# Side-chain swaps in a minibinder against a DUF6891 protein

The target was a DUF6891 domain-containing protein from Pimelobacter.

Target sequence: MRPFWKKRPPVERPARPATTEAEVREHAEAVVHAGFLDLADAVEQVTEYFDGDGPPTARVEQIVRAAWAARAVAVGSGSGTDDHARLASAFAALAGDGIVGRMDFTCCQTCGHAEIDDERGPARDERGYTFFHQQDTERIADGRLYLAYGAFDREVAEEEIAGTVVDRLRAQGLTVAWDGETTSRIEVEIGDWRKPLPA

Starting binder sequence: DDDDDEEFRKKIKEKARKIRRKIHTFLHIQKEKVEKFLASGELTPESVEEFLKKLAKRIKAFVKKMKKRIKALILEVLER

Predicted structure:
Amino acid sequence: MRPFWKKRPPVERPARPATTEAEVREHAEAVVHAGFLDLADAVEQVTEYFDGDGPPTARVEQIVRAAWAARAVAVGSGSGTDDHARLASAFAALAGDGIVGRMDFTCCQTCGHAEIDDERGPARDERGYTFFHQQDTERIADGRLYLAYGAFDREVAEEEIAGTVVDRLRAQGLTVAWDGETTSRIEVEIGDWRKPLPA
Amino acid sequence: DDDDDEEFRKKIKEKARKIRRKIHTFLHIQKEKVEKFLASGELTPESVEEFLKKLAKRIKAFVKKMKKRIKALILEVLER
């Protein structure tokens, strides 16, 4: 007779549910939405994300291709200036202010801050920079974008760089929030993003 | 000539940046999988061993793929 202080045999835990096609579709849609990945890279990224969990790789590829095609239609169906075009115009204006702007730049803030110096022109006379990275890009489908920023020269105030970025974004009609603190990134509200998908 | 050399160097630099981007993306995906696993509440010796086996398999496959891409890039430089 087993001692009464021994626990019952462990309850068999329920089997982990397999990844569904709906989950693959949702992720594929988020990956293709912003339009920075070509189809081959989107397929590779989604298949690596699920690691063969759930649907077979060939089916995952079919789901990504379908999401791509649907996104291409949605992008092409819109009219008028979209928020990607507004952002691009703001970055073009920032170049005239001596501020390097980069979209979908590196994987994270640390890498972006470390590598943006390589993006300067040959004269290396820029004052500062702004960028959003690949993980920020994944949030565009949720309607939010965060811009990192900084100065290339210790004599230039980071607040001045951030303020100039905010002004150029607002001049293009984007809704922008920044609390004035250099420890905070600039938040841009994204409502209508229609960047054409890469060929 | 010097213009051809500069254009070639820019092309190679761009391809190298793309490889680096894929490596960073892969590492980020694996970090997210680790975080999800740790948060799952299903940590047993068996589930940890299974997770580590899958992680090792993904890393091995990814390294093989990156080696192919780096080798192709090196061959392009050598064929110039």

Every structure and binding outcome described here was computed, not measured.

## Variant 1: p.Glu32Asp

Binder Glu32, in helix 1, rested against target Tyr49. Shortening it to aspartate left predicted affinity about the same, and the swap was not kept. Asp32 hydrogen-bonded to Tyr49, apparently a fair exchange for the packing.

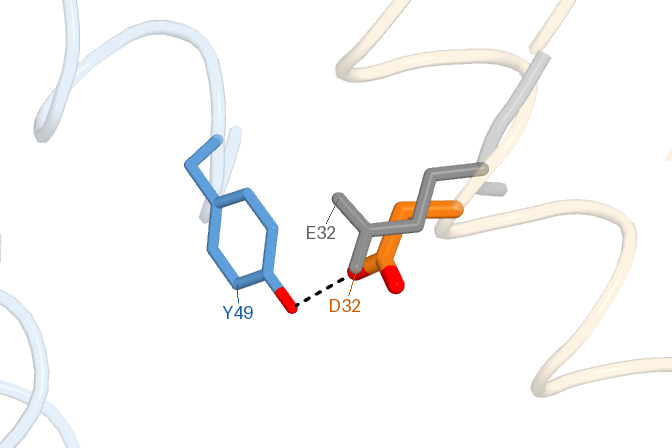
The p.Glu32Asp swap beside target Tyr49, with the old side chain gray, the new one orange and target residues blue. Only one of the repeated predictions is pictured each time, with dashes for its possible hydrogen bonds; the description keeps to bonds found in a majority of the models.

## Variant 2: p.Arg21Glu

Binder Arg21, in helix 1, formed a salt bridge with target Asp104. With glutamate there, the variant underperformed in silico and was dropped. It could not be placed reliably on the target, plausibly because attraction to Asp104 had become repulsion.

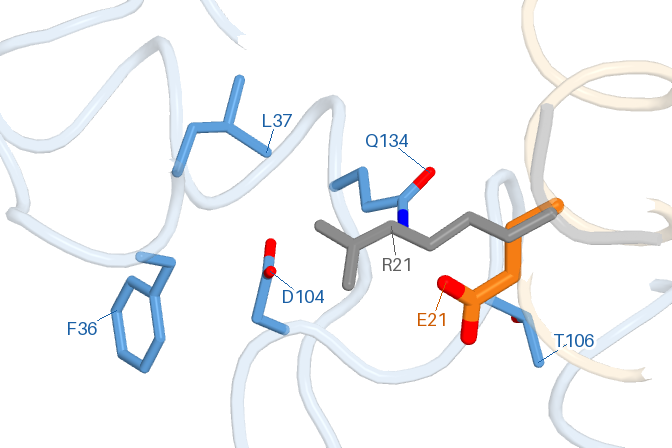
The p.Arg21Glu swap with target Leu37, Asp104, Thr106 and Gln134.

## Variant 3: p.Phe26Ser + p.Phe62Tyr

Binder Phe26 in helix 1 and Phe62 in helix 2 both only grazed target Glu48. The modelled interface improved, and this variant became the parent sequence, the base for further swaps. Ser26 hydrogen-bonded to Glu48 and Tyr62 packed against it, although binder Arg58 lost target Asp51 and binder Lys65 lost Glu48. Hydroxyl-bearing side chains probably suited this acidic patch better than phenylalanines, but neither swap was tested alone.

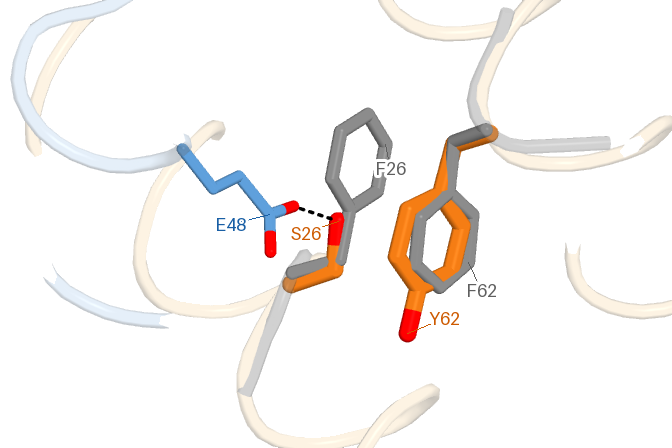
The p.Phe26Ser + p.Phe62Tyr swaps around target Glu48.

## Variant 4: p.Arg21His

Histidine replaced binder Arg21, the partner of target Asp104. Predicted affinity decreased, so arginine stayed. His21 lay against target Thr106, Cys107 and Cys111 and hydrogen-bonded to Glu115, but the binder shifted, parting its Arg17, Lys22 and Thr25 from target Glu119, Asp41 and Gln45, respectively. A shorter, mostly neutral side chain seemed unable to anchor the helix as arginine had.

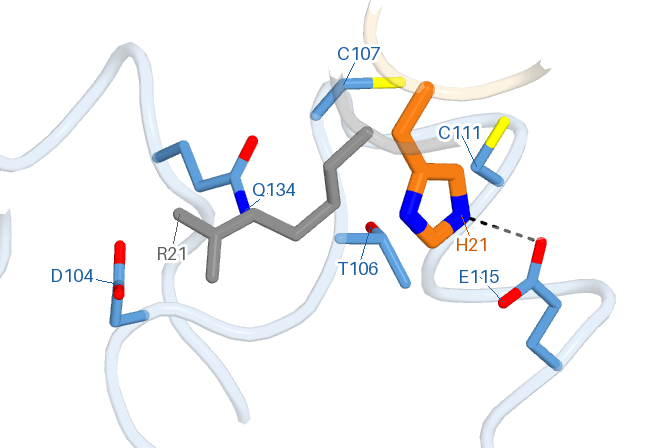
The p.Arg21His swap with target Asp104, Thr106, Cys107, Cys111 and Glu115.

## Variant 5: p.Ala61Lys

Binder Ala61, in helix 2, had no lasting contact with the target. The lysine variant came out ahead in the prediction and became the parent sequence. Lys61 formed a salt bridge with target Asp51, and binder Arg58 settled back against that residue. Lysine likely supplied the reach and charge that alanine lacked.

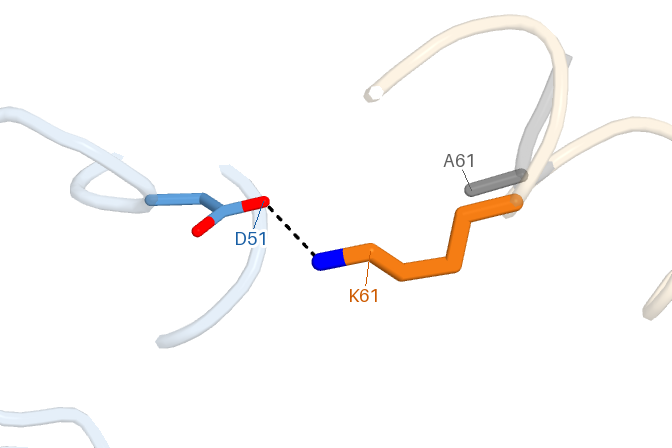
The p.Ala61Lys swap beside target Asp51.

## Variant 6: p.Arg17Gln + p.Arg58Glu + p.Lys65Tyr

Binder Arg17, in helix 1, touched target Phe105 and formed salt bridges with Glu115 and Glu119. In helix 2, Arg58 leaned on target Asp51 and Lys65 paired with target Glu44. The modelled interaction got far weaker, and the swaps were discarded. No dependable binding pose emerged. Stripping positive charges from beside acidic target residues, while adding a negative one, was the likely cause, though no single swap could be blamed.

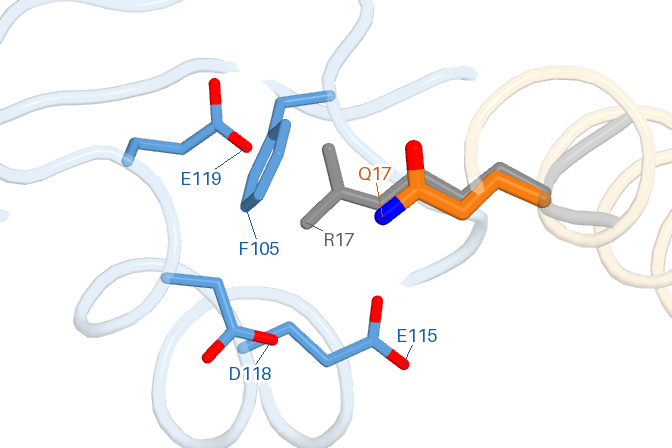
The p.Arg17Gln swap, with the variant laid onto the earlier pose, near target Phe105, Glu115, Asp118 and Glu119.

## Variant 7: p.Lys18Arg + p.Arg58His

In the parent sequence, Lys18 of helix 1 had no stable partner, while Arg58 packed against target Asp51. The variant came out behind in the prediction and was set aside. Yet Arg18 formed salt bridges with target Asp38 and Asp41, His58 packed and hydrogen-bonded with target Glu48 and Asp51, and binder Lys33 reached the Glu48 backbone. These added contacts did not explain the result.

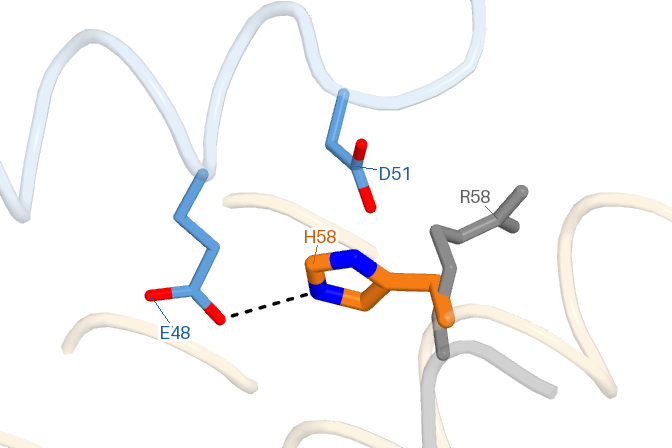
The p.Arg58His swap with target Glu48 and Asp51.

## Variant 8: p.Glu42Arg

Glu42, in the binder's loop, just brushed target Arg13. Reversing its charge made little difference to predicted affinity, and the parent sequence stood. Arg42 sat near the likewise positive Arg13, a repulsion that flexible loop side chains could perhaps accommodate.

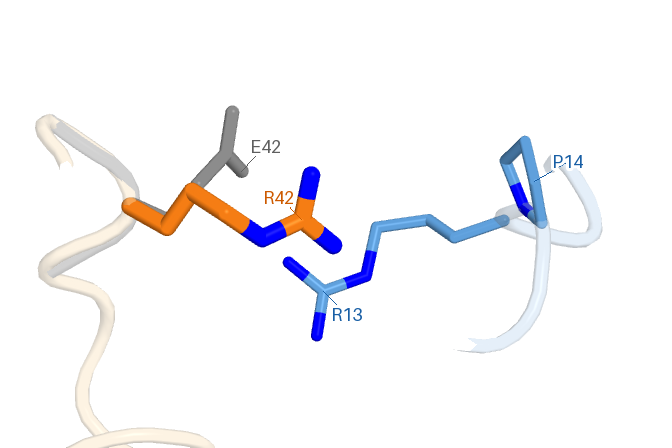
The p.Glu42Arg swap near target Arg13 and Pro14, with the old binder laid onto the new pose.

## Variant 9: p.Ile29Val

Binder Ile29, in helix 1, nestled against target Glu48 and Tyr49. With valine, the modelled interface deteriorated sharply, so isoleucine was retained. Val29 touched only Tyr49, and the pose moved. Binder Thr25 lost target Gln45 and binder Ser26 lost its hydrogen bond to Glu48. New contacts from binder His24 to target Cys111 and binder Lys65 to Glu48 did not compensate. Isoleucine's extra carbon apparently helped seat the whole helix.

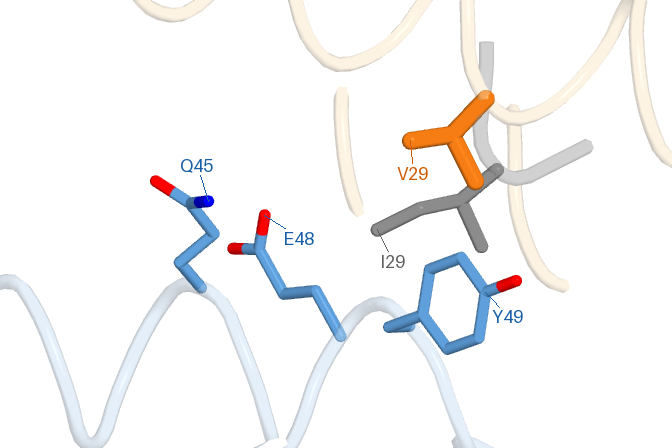
The p.Ile29Val swap with target Gln45, Glu48 and Tyr49.

## Variant 10: p.Ser40Glu

Binder Ser40, late in helix 1, made no consistent target contact. The glutamate variant finished level in the prediction and was not adopted. Glu40 formed a salt bridge with target Arg16, perhaps too exposed to water to add much.

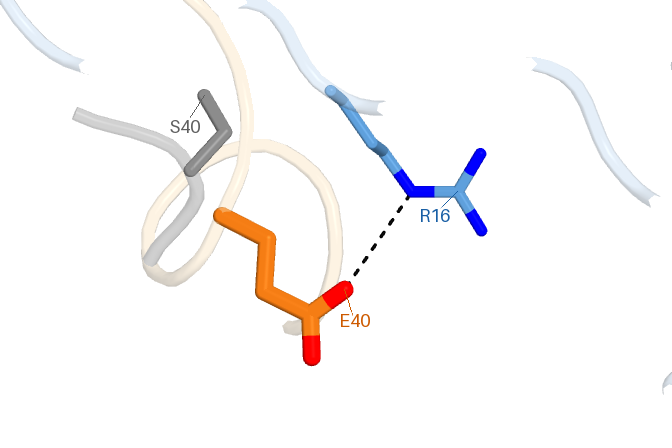
The p.Ser40Glu swap near target Arg16, with the old binder laid onto the new pose.

## Variant 11: p.Lys10Glu

Binder Lys10, early in helix 1, also lacked a regular partner on the target. Predicted affinity increased with glutamate, which entered the parent sequence. Glu10 formed no lasting contact either, but binder Arg20 gained a salt bridge to target Glu119, Arg21 a hydrogen bond to target Gln45, and His24 packing with target Thr106. The effect seemed indirect, possibly through reduced repulsion within this strongly basic helix.

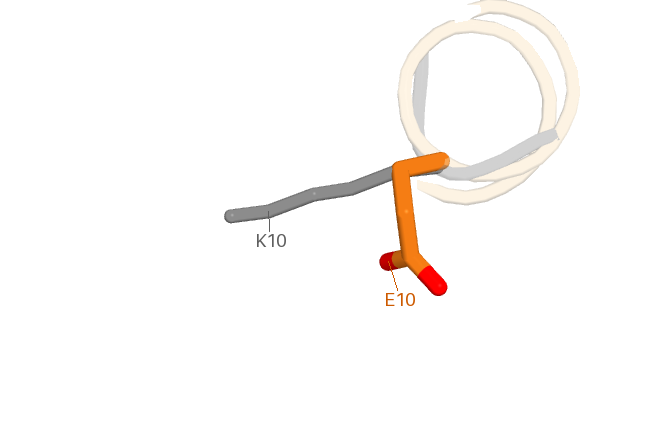
The p.Lys10Glu swap, with the old binder laid onto the new pose and no target residue close enough to draw.

## Variant 12: p.Arg17Lys + p.Glu42Gln

By now binder Arg17 only skimmed target Glu119, and binder Glu42 had no persistent contact. The modelled interaction was about as strong as before, and the parent sequence was unchanged. Neither new residue held onto the target, although binder Lys18 gained a salt bridge with target Asp38. Mild swaps at loosely engaged positions probably had little to disturb.

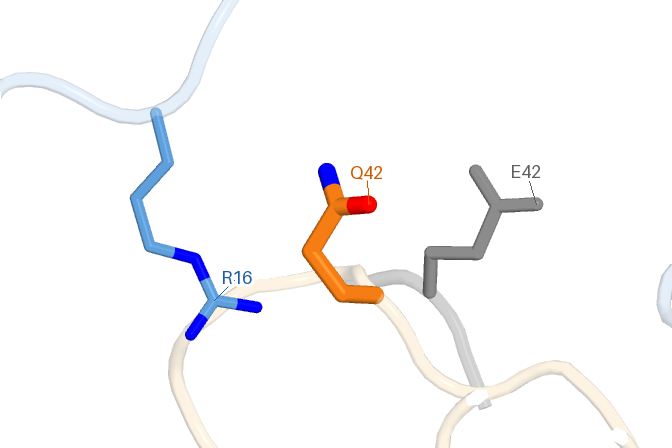
The p.Glu42Gln swap near target Arg16, with the old binder laid onto the new pose.

## Variant 13: p.Glu42Gln + p.Met66His + p.Lys67Leu

Neither binder Glu42 in the loop nor Met66 and Lys67 in helix 2 engaged the target steadily. The variant outperformed the parent sequence in silico, and all three swaps were carried forward. Gln42 lightly touched target Pro14 and Arg16, while His66 and Leu67 found no stable partner, so the contacts offered little explanation. Gln42 had brought no gain alongside Lys17, which hinted at a role for the helix 2 swaps without isolating it.

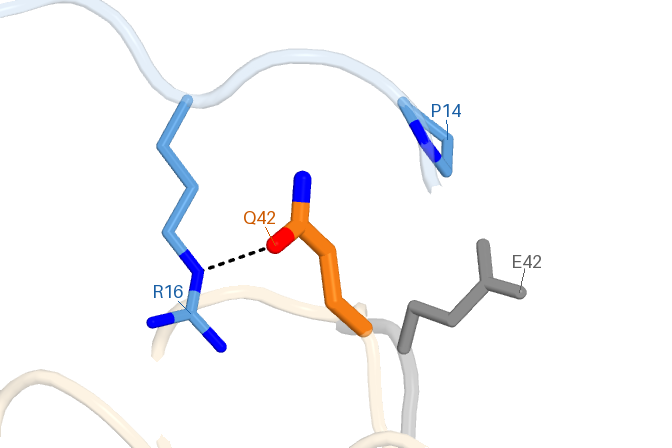
The p.Glu42Gln swap with target Pro14 and Arg16.

## Variant 14: p.Glu14Gln + p.Lys36Arg + p.Leu75Gln

Binder Lys36, in helix 1, hydrogen-bonded to target Tyr49, whereas Glu14 in the same helix and Leu75 in helix 2 had no firm contacts. Predicted affinity held roughly steady, and none of the swaps was kept. Arg36 preserved the hydrogen bond but lay near positive target Arg16, and binder Lys33 gained a bond to the target Asp51 backbone. Both glutamines remained unengaged. Small gains and costs may have cancelled.

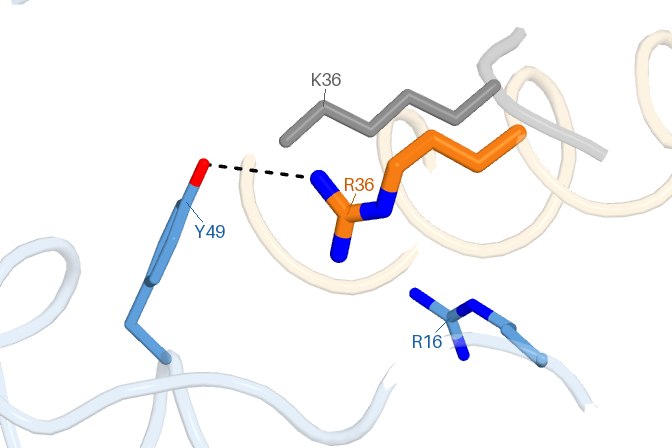
The p.Lys36Arg swap with target Arg16 and Tyr49.

## Variant 15: p.Arg21His

Binder Arg21 now bridged to target Asp104, packed against Leu37 and Gln134, and hydrogen-bonded to Gln45 and, through its backbone, Gln134. Histidine again made the modelled interaction weaker and was rejected. His21 contacted target Thr106 and Gln134 but not Asp104. Binder His24 lost target Thr106 and Glu115, binder Arg20 switched from target Glu119 to Glu115, and binder Lys33 added contacts with target Tyr49 and Asp53. All the swaps at position 21 suggested a need for both length and positive charge.

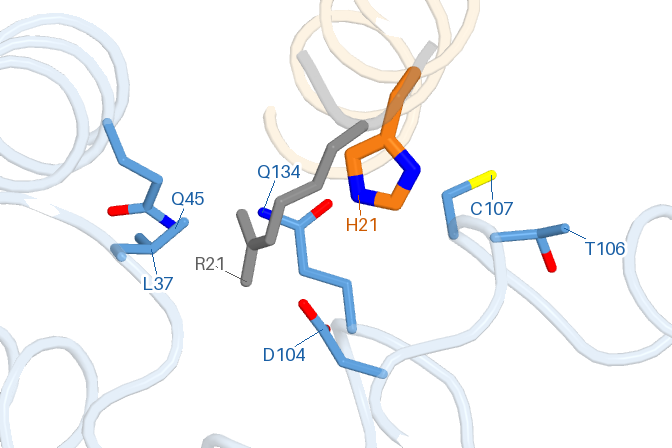
The p.Arg21His swap with target Leu37, Gln45, Asp104, Thr106 and Gln134.

## Variant 16: p.Lys33Tyr

Binder Lys33, in helix 1, donated a hydrogen bond to the backbone of target Tyr49. Tyrosine performed comparably in silico, so lysine remained. Tyr33 had no sustained contact. Among other adjustments, binder Gln30 bonded to target Glu48, and binder Arg21 traded target Leu37 and Gln45 for the Asp104 backbone. The lysine's bond therefore appeared replaceable.

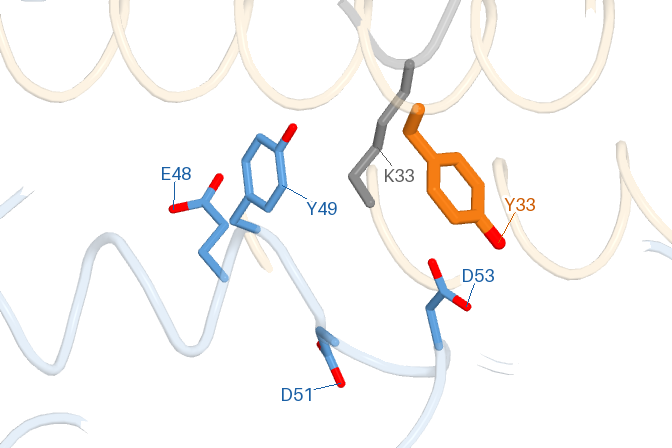
The p.Lys33Tyr swap with target Glu48, Tyr49, Asp51 and Asp53.

## Variant 17: p.Leu27Met

Binder Leu27, in helix 1, sat against target Cys107. The modelled interface fared about the same with methionine, which was not retained. Met27 made only glancing contact with target Cys111, suggesting that close packing here contributed little.

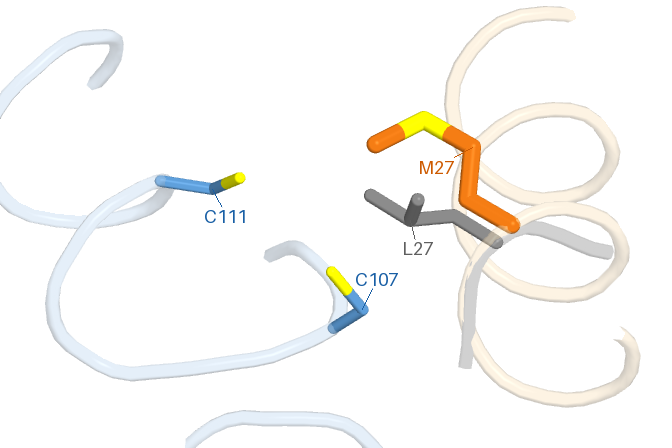
The p.Leu27Met swap with target Cys107 and Cys111.

## The resulting design

Variant 13 was the best overall and came out far ahead of the starting binder in the prediction. It carried p.Lys10Glu + p.Phe26Ser + p.Glu42Gln + p.Ala61Lys + p.Phe62Tyr + p.Met66His + p.Lys67Leu, and its interface was modelled with confidence.

Final binder sequence: DDDDDEEFREKIKEKARKIRRKIHTSLHIQKEKVEKFLASGQLTPESVEEFLKKLAKRIKKYVKKHLKRIKALILEVLER

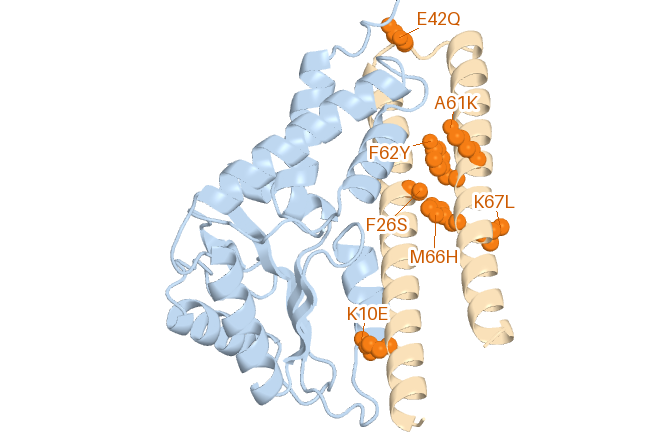
The whole final complex, with the target pale blue, the binder pale orange and side chains that differ from the start as orange spheres.

## What the predictions favored

The predictions favored a positively charged binder face against this acidic target. On binder helix 1, the clearest preferences were arginine at 21, reaching target Asp104, and isoleucine at 29, fitting against target Glu48 and Tyr49. Around them, binder Lys18, Arg20 and Lys22 paired with target carboxylates, while binder His24, Thr25 and His28, never varied, met target residues including Cys107, Gln134 and Gln135.

On helix 2, lysine at 61 was favored opposite target Asp51, and Lys65 and Arg69 paired with target Glu44. Binder Ser26 and Tyr62 together were preferred over phenylalanines near target Glu48. Away from the interface, glutamate was preferred over lysine at binder position 10. Positions 27, 32, 33, 36, 40 and 42 tolerated the swaps tried.

The changes to avoid, by these predictions, were an acidic residue or histidine at 21, trimming Ile29 to valine, and removing the positive charges at 17, 58 and 65 together. Arg18 combined with His58 was also disfavored, despite the contacts it added.